# Changing a minibinder against phosphoribosylglycinamide formyltransferase 1

Target, phosphoribosylglycinamide formyltransferase 1: MRIMSPEFIRHYKNRVLNIHPALLPSFPGLHSQKQAVVYGAKYSGCTVHFADEGVDTGPIIIQQVVQVKDRDTEATLAKRILSQEHKIYPKAVELFAKGKIKISGRKTFIKN

Starting binder: RSRYGILFFVPPVSPEEFKEALREQLGPDAREEYLEAVAAHAEEFRRAAVRLAIRLARRPSRRRSRREAQREWRRKLRELFERFLRRRFGLR

Predicted structure:
Amino acid sequence: MRIMSPEFIRHYKNRVLNIHPALLPSFPGLHSQKQAVVYGAKYSGCTVHFADEGVDTGPIIIQQVVQVKDRDTEATLAKRILSQEHKIYPKAVELFAKGKIKISGRKTFIKN
Amino acid sequence: RSRYGILFFVPPVSPEEFKEALREQLGPDAREEYLEAVAAHAEEFRRAAVRLAIRLARRPSRRRSRREAQREWRRKLRELFERFLRRRFGLR
């Protein structure tokens, strides 16, 4: 079974974590920072979610909003988002490893 | 390079599922007897793998593609697997 194949994802449902540099469901797929800038979005961010068979469609664990500034390029927005990715992604991994993430359908809840 | 993601595999799973996941991530160099040995201590290895995953998730990188992140994860996981065998089972 290949890593990240549909078979792999189904087998490890709700056990594969991914981070995406947008506020899902907005700007899924490739070049999401560029999509946000070109669209004229005022806010973007990053999303940690469980991978599923779709593109960036699995249950969301943590999101962090990041402002899109009027003069942003893809690169300046990506840098601003990246600093937040490095905060929320390890946080999500830790919560998952400690069994603190409850899943009910498409929704997740953090126990504390 | 437009898509940033670190794909971590952290399975709280049965020993057989854990061994299968390791075989897939480590590739053909993972000998069956070594997989069995590590699976017998799956929770200890899992905790070490989680610490590795957290460390990699904290690394700043604006250029890491999903494929590149996956390759780095596999390399580091293989290094961890080999260290675990040496330390835990005296394979020097």

All structures and binding effects described here are computed predictions, not measurements.

## S2F + Y4E + I6A

What happens with these changes in the binder's opening loop and first strand?

Result: Predicted affinity falls, and the starting design stays. Binder Ser2 grazes target Leu30, while binder Tyr4 and Ile6 rest against target Ile19 and Tyr89, respectively. The variant has no reliable pose. Glutamate and alanine may supply too little nonpolar surface to replace the ring and the branched chain.

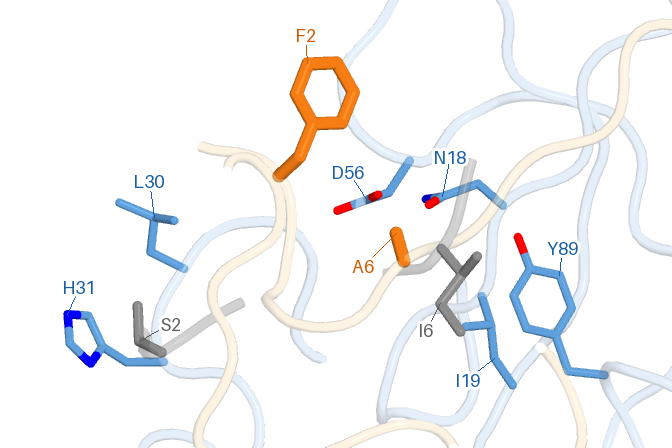
S2F and I6A on the earlier pose, near target Ile19, Leu30 and Tyr89, with old side chains gray, new ones orange and target residues blue. Each close-up shows one of several predicted models, with close polar atoms joined by dashes; the text counts only contacts that most of the models share.

## V10I + P60M

How do longer nonpolar side chains fare in two binder loops?

Result: Predicted affinity rises, making this the best design so far. Binder Pro60 touches target His86, whereas Met60 reaches target Ile19, Glu85 and Tyr89 and forms a backbone hydrogen bond with His86. Unlike proline, methionine has a backbone NH and a flexible side chain, which may explain the gain. Binder Ile10 does not steadily hold valine's contact with target Phe96 here. Both changes carry forward.

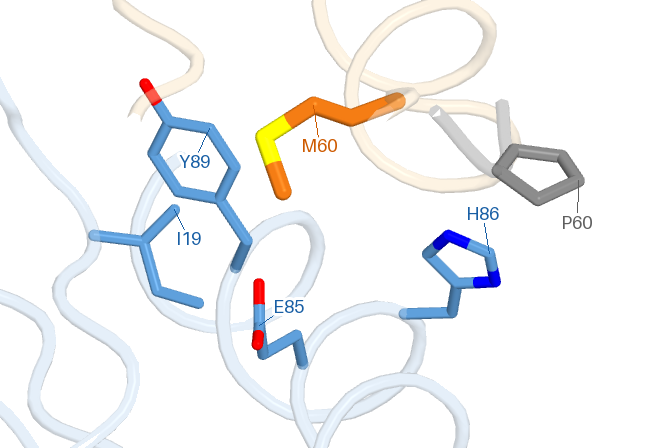
P60M, with the binders superposed, beside target Ile19, Glu85, His86 and Tyr89.

## L7Y + M60Y

What does tyrosine do at a strand position and a loop position of the binder?

Result: Predicted affinity is about the same, so neither change is kept. Binder position 7 trades target Tyr89 for Val16, Asn18 and Ala51. Binder Tyr60 leaves target Ile19 and Tyr89, but meets Leu82, hydrogen-bonds to Glu85 and retains the backbone bond with His86. The exchanges may roughly balance.

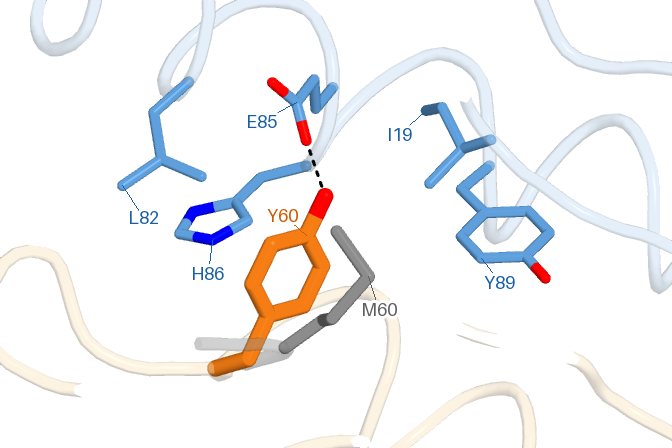
M60Y among target Ile19, Leu82, Glu85, His86 and Tyr89.

## R46L + V50T

What follows from changing polarity at two sites in the binder's second helix?

Result: The predicted effect is strongly negative, and the variant is dropped. Binder Arg46 hydrogen-bonds to the backbone of target Ala97, and binder Val50 sits against that same alanine. No dependable pose emerges for the variant. Leucine's side chain cannot make the bond, and threonine puts a hydroxyl into a nonpolar contact, so either could contribute.

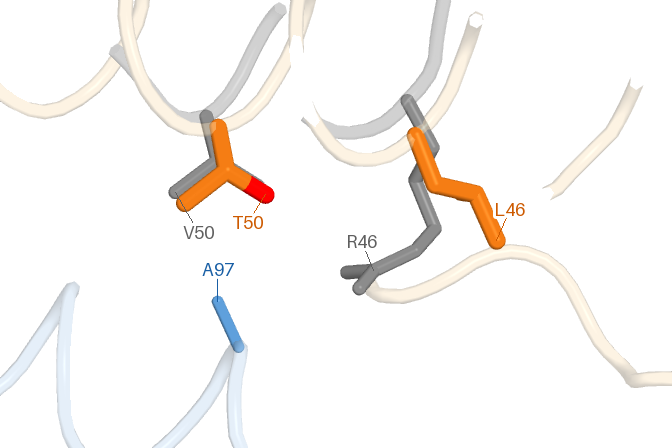
R46L and V50T near target Ala97.

## F9L + P12I + A57K

How does the binder respond to changes in its first strand, the following loop and its second helix?

Result: Predicted affinity decreases sharply, so all three are discarded. Binder Phe9 lies against target Leu17, Val93 and Phe96, binder Ala57 against target Tyr89 and Pro90, and binder Pro12 has no steady partner. The variant's placement is uncertain. Losing the ring or crowding a charged lysine into alanine's space might explain the fall.

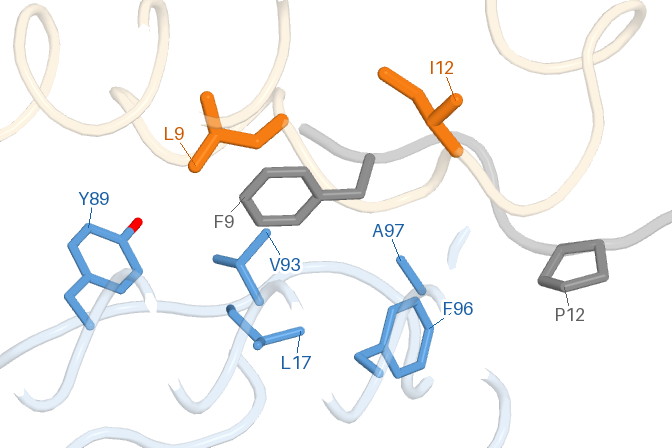
F9L and P12I with target Leu17, Val93 and Phe96.

## Y4F + R46Y + A53G

What about changing a binder loop tyrosine along with two second-helix residues?

Result: Predicted affinity falls, and the changes are not kept. Binder position 4 only brushes target Ile19 before and after. Binder Tyr46 lacks arginine's bond to target Ala97, and Gly53 gives up a faint touch on target Val93. Binder Met60 also loses target Ile19 and Glu85, though binder Phe8 gains target Val93. The lost bond is one plausible cause, and glycine may also loosen the helix.

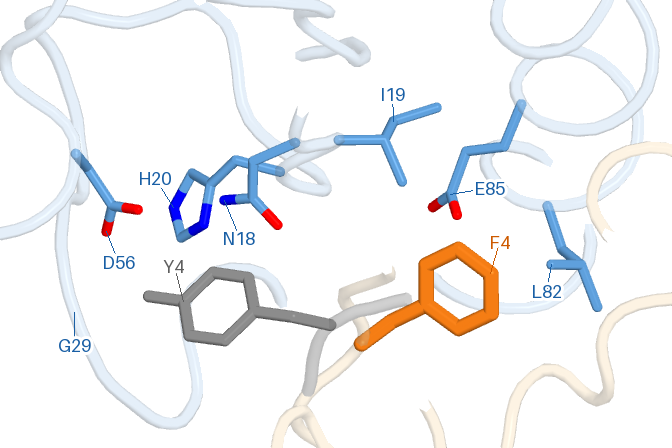
Y4F near target Asn18 and Ile19.

## R3A + I6H + L7Q

What happens with a smaller side chain in the binder's opening loop and polar ones in its first strand?

Result: The predicted effect is positive, and all three enter the best design so far. Binder Gln7 lies against target Asn18 and hydrogen-bonds to it, a natural pairing for two amides. Binder His6 gives up isoleucine's contacts with target Met4 and Asn18 and takes over Leu7's backbone bond with target Tyr89. Binder Ala3 loses only slight contacts, and binder Phe9 gains target Met4 and Val16. The strand may sit better, though no single change can be credited.

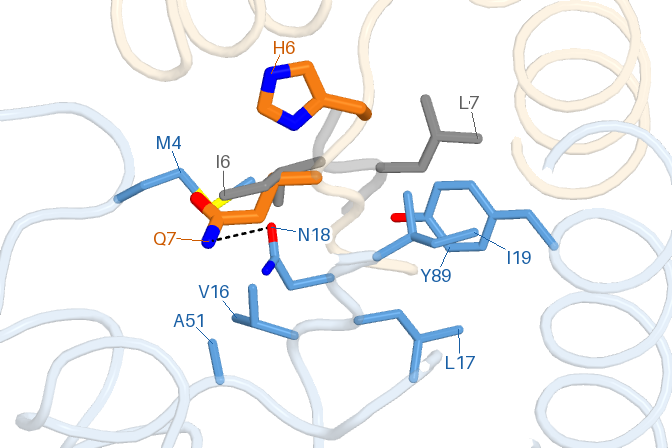
I6H and L7Q near target Met4, Asn18 and Tyr89.

## A57K + M60Q

How do lysine in the binder's second helix and glutamine in the next loop fare?

Result: A large fall in predicted affinity rules this pair out. Binder Ala57 and Met60 both touch target Tyr89, with Pro90 and Ile19 as their respective other nonpolar partners. The variant cannot be placed with confidence. Both variants containing A57K fall steeply, suggesting little room there, but the polar Gln60 could contribute too.

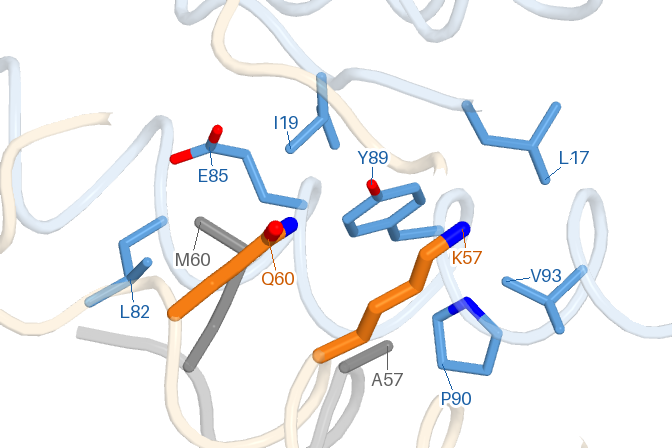
A57K and M60Q on the earlier pose, near target Ile19, Tyr89 and Pro90.

## V50A + A53E

What if one side chain in the binder's second helix shrinks while another gains a charge?

Result: Predicted affinity drops steeply, and the best design so far stands. Binder Val50 covers target Ala97, and binder Ala53 just reaches target Val93. No reliable pose shows the replacements. Alanine may leave a gap, while glutamate would bring a charge to a nonpolar surface.

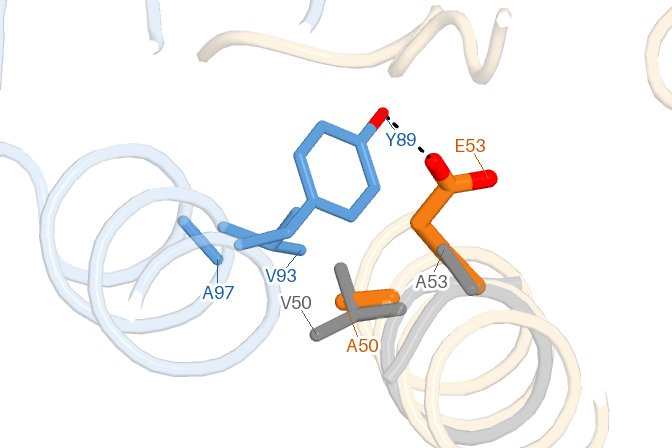
V50A and A53E near target Val93 and Ala97.

## S2E + A21F + Q25M

What do glutamate in the binder's opening loop and two nonpolar residues in its first helix do?

Result: Predicted affinity increases, giving a new best design so far. Binder Glu2 touches target Leu30, where serine has no steady contact. Binder position 21 exchanges target Tyr12, including a backbone bond, for Ile3. Binder Met25 keeps glutamine's contact with target Ile3 but loses target Phe8. Surrounding that isoleucine with nonpolar side chains may help. So may new contacts from binder Glu20, Ile54 and Arg63 to target His11, Pro90 and Pro21, respectively.

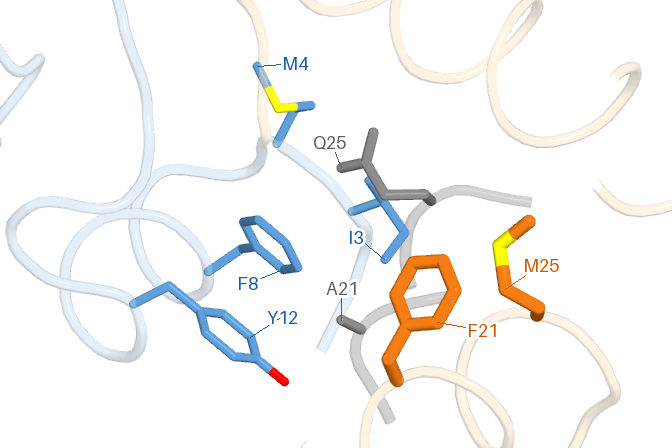
A21F and Q25M near target Ile3, Phe8 and Tyr12.

## A3L + F8R + M60A

How does arginine in the binder's first strand fare alongside two loop changes?

Result: The predicted effect is strongly negative, and none is retained. The local contacts explain little. Binder Arg8 keeps phenylalanine's backbone pairing with target Leu17 and its contact with Tyr89. Binder Ala60 keeps the backbone bond with target His86, by now Met60's only steady contact, and binder Leu3 settles against target Val55. Elsewhere, contacts with target Ile3, His11 and Pro90 are lost. Arginine's charge may suit its largely nonpolar surroundings poorly.

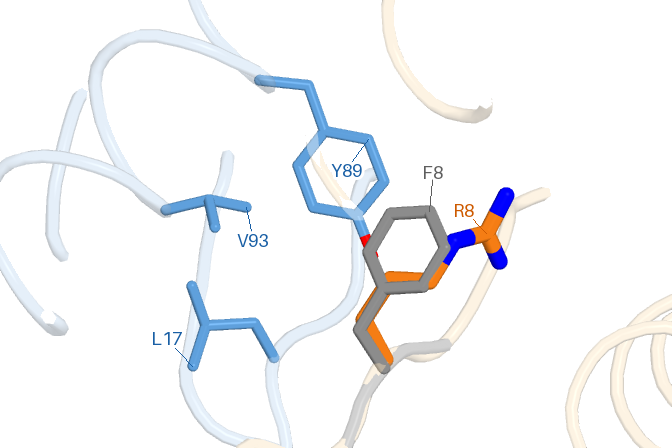
F8R beside target Leu17, Tyr89 and Val93.

## Q7M + F9M

What do two methionines do in the binder's first strand?

Result: Predicted affinity is essentially unchanged, and the pair is not adopted. Binder Met7 loses the hydrogen bond to target Asn18 but still touches Val16 and Asn18, adding Met4. Binder Met9 keeps phenylalanine's contacts with target Phe8, Tyr12 and Val16, losing Arg15. Flexible nonpolar chains appear to be adequate substitutes here.

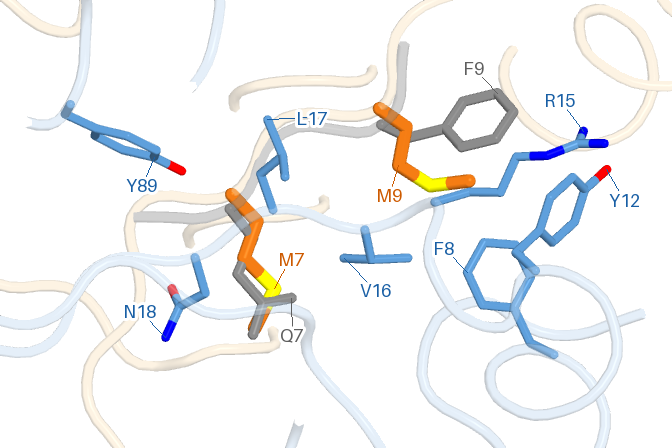
Q7M and F9M with target Phe8, Tyr12, Val16 and Asn18.

## A3R + R58K + R74V

What happens when positive charges are rearranged across the binder's opening loop and its second and third helices?

Result: The predicted effect is neutral, so the best design so far remains. Binder Arg3 finds no steady partner. Binder Lys58 keeps arginine's contact with target Pro90 but not the backbone bond with His86. Binder Val74 touches target Ile3 and Met4. Replacing Arg74 removes both a bond to Ile3's backbone and a like charge near target Arg2, effects that may cancel.

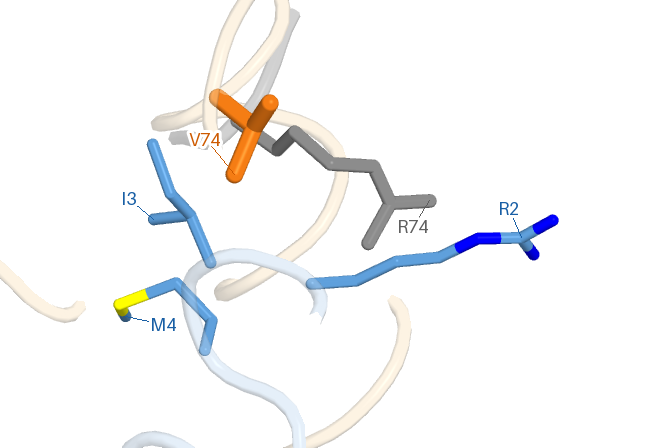
R74V beside target Arg2, Ile3 and Met4.

## F9I + E20D + R58P

How do a branched strand residue, a shorter first-helix acid and a second-helix proline affect the binder?

Result: Predicted affinity decreases greatly, and the variant is set aside. Binder Ile9 loses target Tyr12 and Arg15 while gaining Met4. Binder Asp20 gives up glutamate's hydrogen bond to target His11 for a backbone bond with Tyr12. Binder Pro58 still meets target His86 and Pro90, but nearby binder Met60 loses its bond with His86. Proline may distort this end of the helix, although the other losses could matter as much.

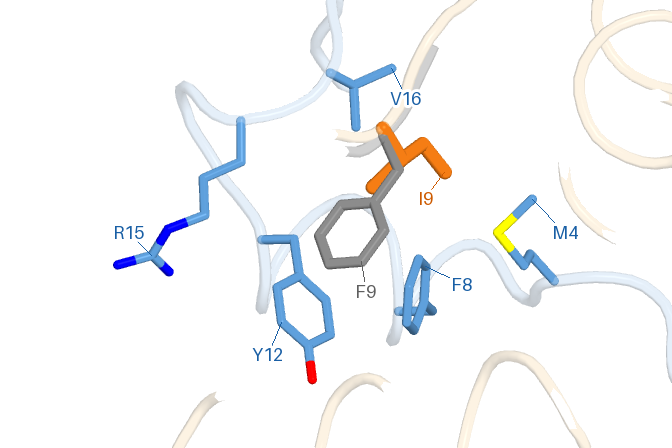
F9I among target Met4, Phe8, Tyr12, Arg15 and Val16.

## Q7A + F21Y + A57T

What follows from trimming a binder strand residue and adding hydroxyls in the first two helices?

Result: Predicted affinity falls, so these changes are left behind. Binder Ala7 only skims target Val16 and Asn18, without glutamine's hydrogen bond. Binder Tyr21 loses phenylalanine's contact with target Ile3. Binder Thr57 still rests on target Tyr89 and Pro90, making the first two changes likelier causes.

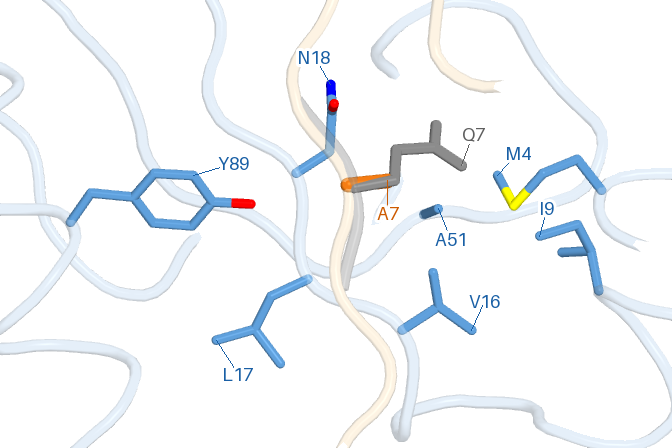
Q7A near target Val16, Asn18 and Tyr89.

## Q7R + R58P + R74Y

What if the binder gains an arginine in its first strand and gives up two in its helices?

Result: The predicted effect is strongly negative, and the variant is discarded. Binder Gln7 bonds with target Asn18, binder Arg58 with target His86, and binder Arg74 with target Ile3. The variant yields no trustworthy pose to show what survives. R58P again accompanies a large fall, consistent with helix strain, but it is never tested alone.

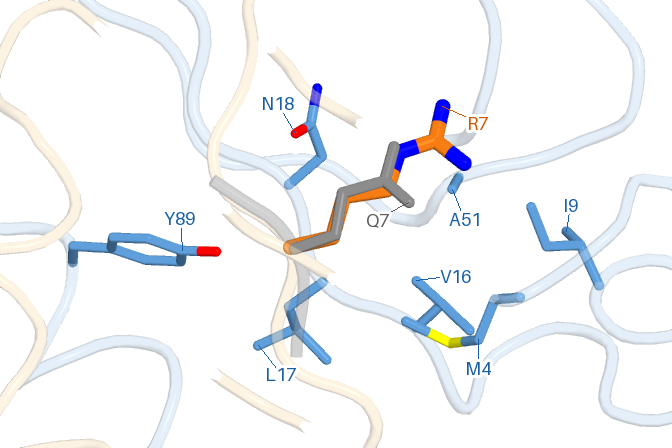
Q7R near target Val16, Asn18 and Ala51.

## What this target wants from a binder

The best design overall carries S2E + R3A + I6H + L7Q + V10I + A21F + Q25M + P60M. Its predicted affinity is far above the start's, and its interface is modelled with confidence.

Final binder: REAYGHQFFIPPVSPEEFKEFLREMLGPDAREEYLEAVAAHAEEFRRAAVRLAIRLARRMSRRRSRREAQREWRRKLRELFERFLRRRFGLR

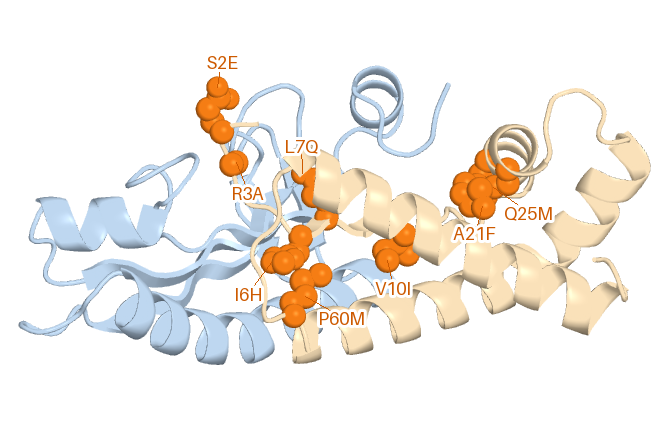
The final complex, with the target pale blue, the binder pale orange and side chains that differ from the start as orange spheres.

Because every variant combines changes, preferences at single positions are inferences. The predictions favor a binder strand that pairs with target Leu17 through Phe8, whose ring meets target Tyr89. Binder position 7 suits a side chain that reaches target Val16 and Asn18, such as glutamine or methionine. Position 9 suits phenylalanine or methionine against target Phe8, Tyr12 and Val16.

Along the target helix from Tyr89 to Ala97, the predictions favor compact nonpolar residues, namely binder Val50, Ala53, Ile54 and Ala57. Binder Arg46 bonds to target Ala97 at one end, and binder Met60 makes a backbone bond with target His86 at the other, where tyrosine also seems tolerated. On the binder's first helix, they favor nonpolar Phe21 and Met25 around target Ile3, with Glu17 and Glu20 meeting target Arg15 and His11.

The predictions argue against charges at binder positions 8, 53 and 57, proline at 58, and replacing Arg46 or Val50 with residues that weaken the contacts around target Ala97.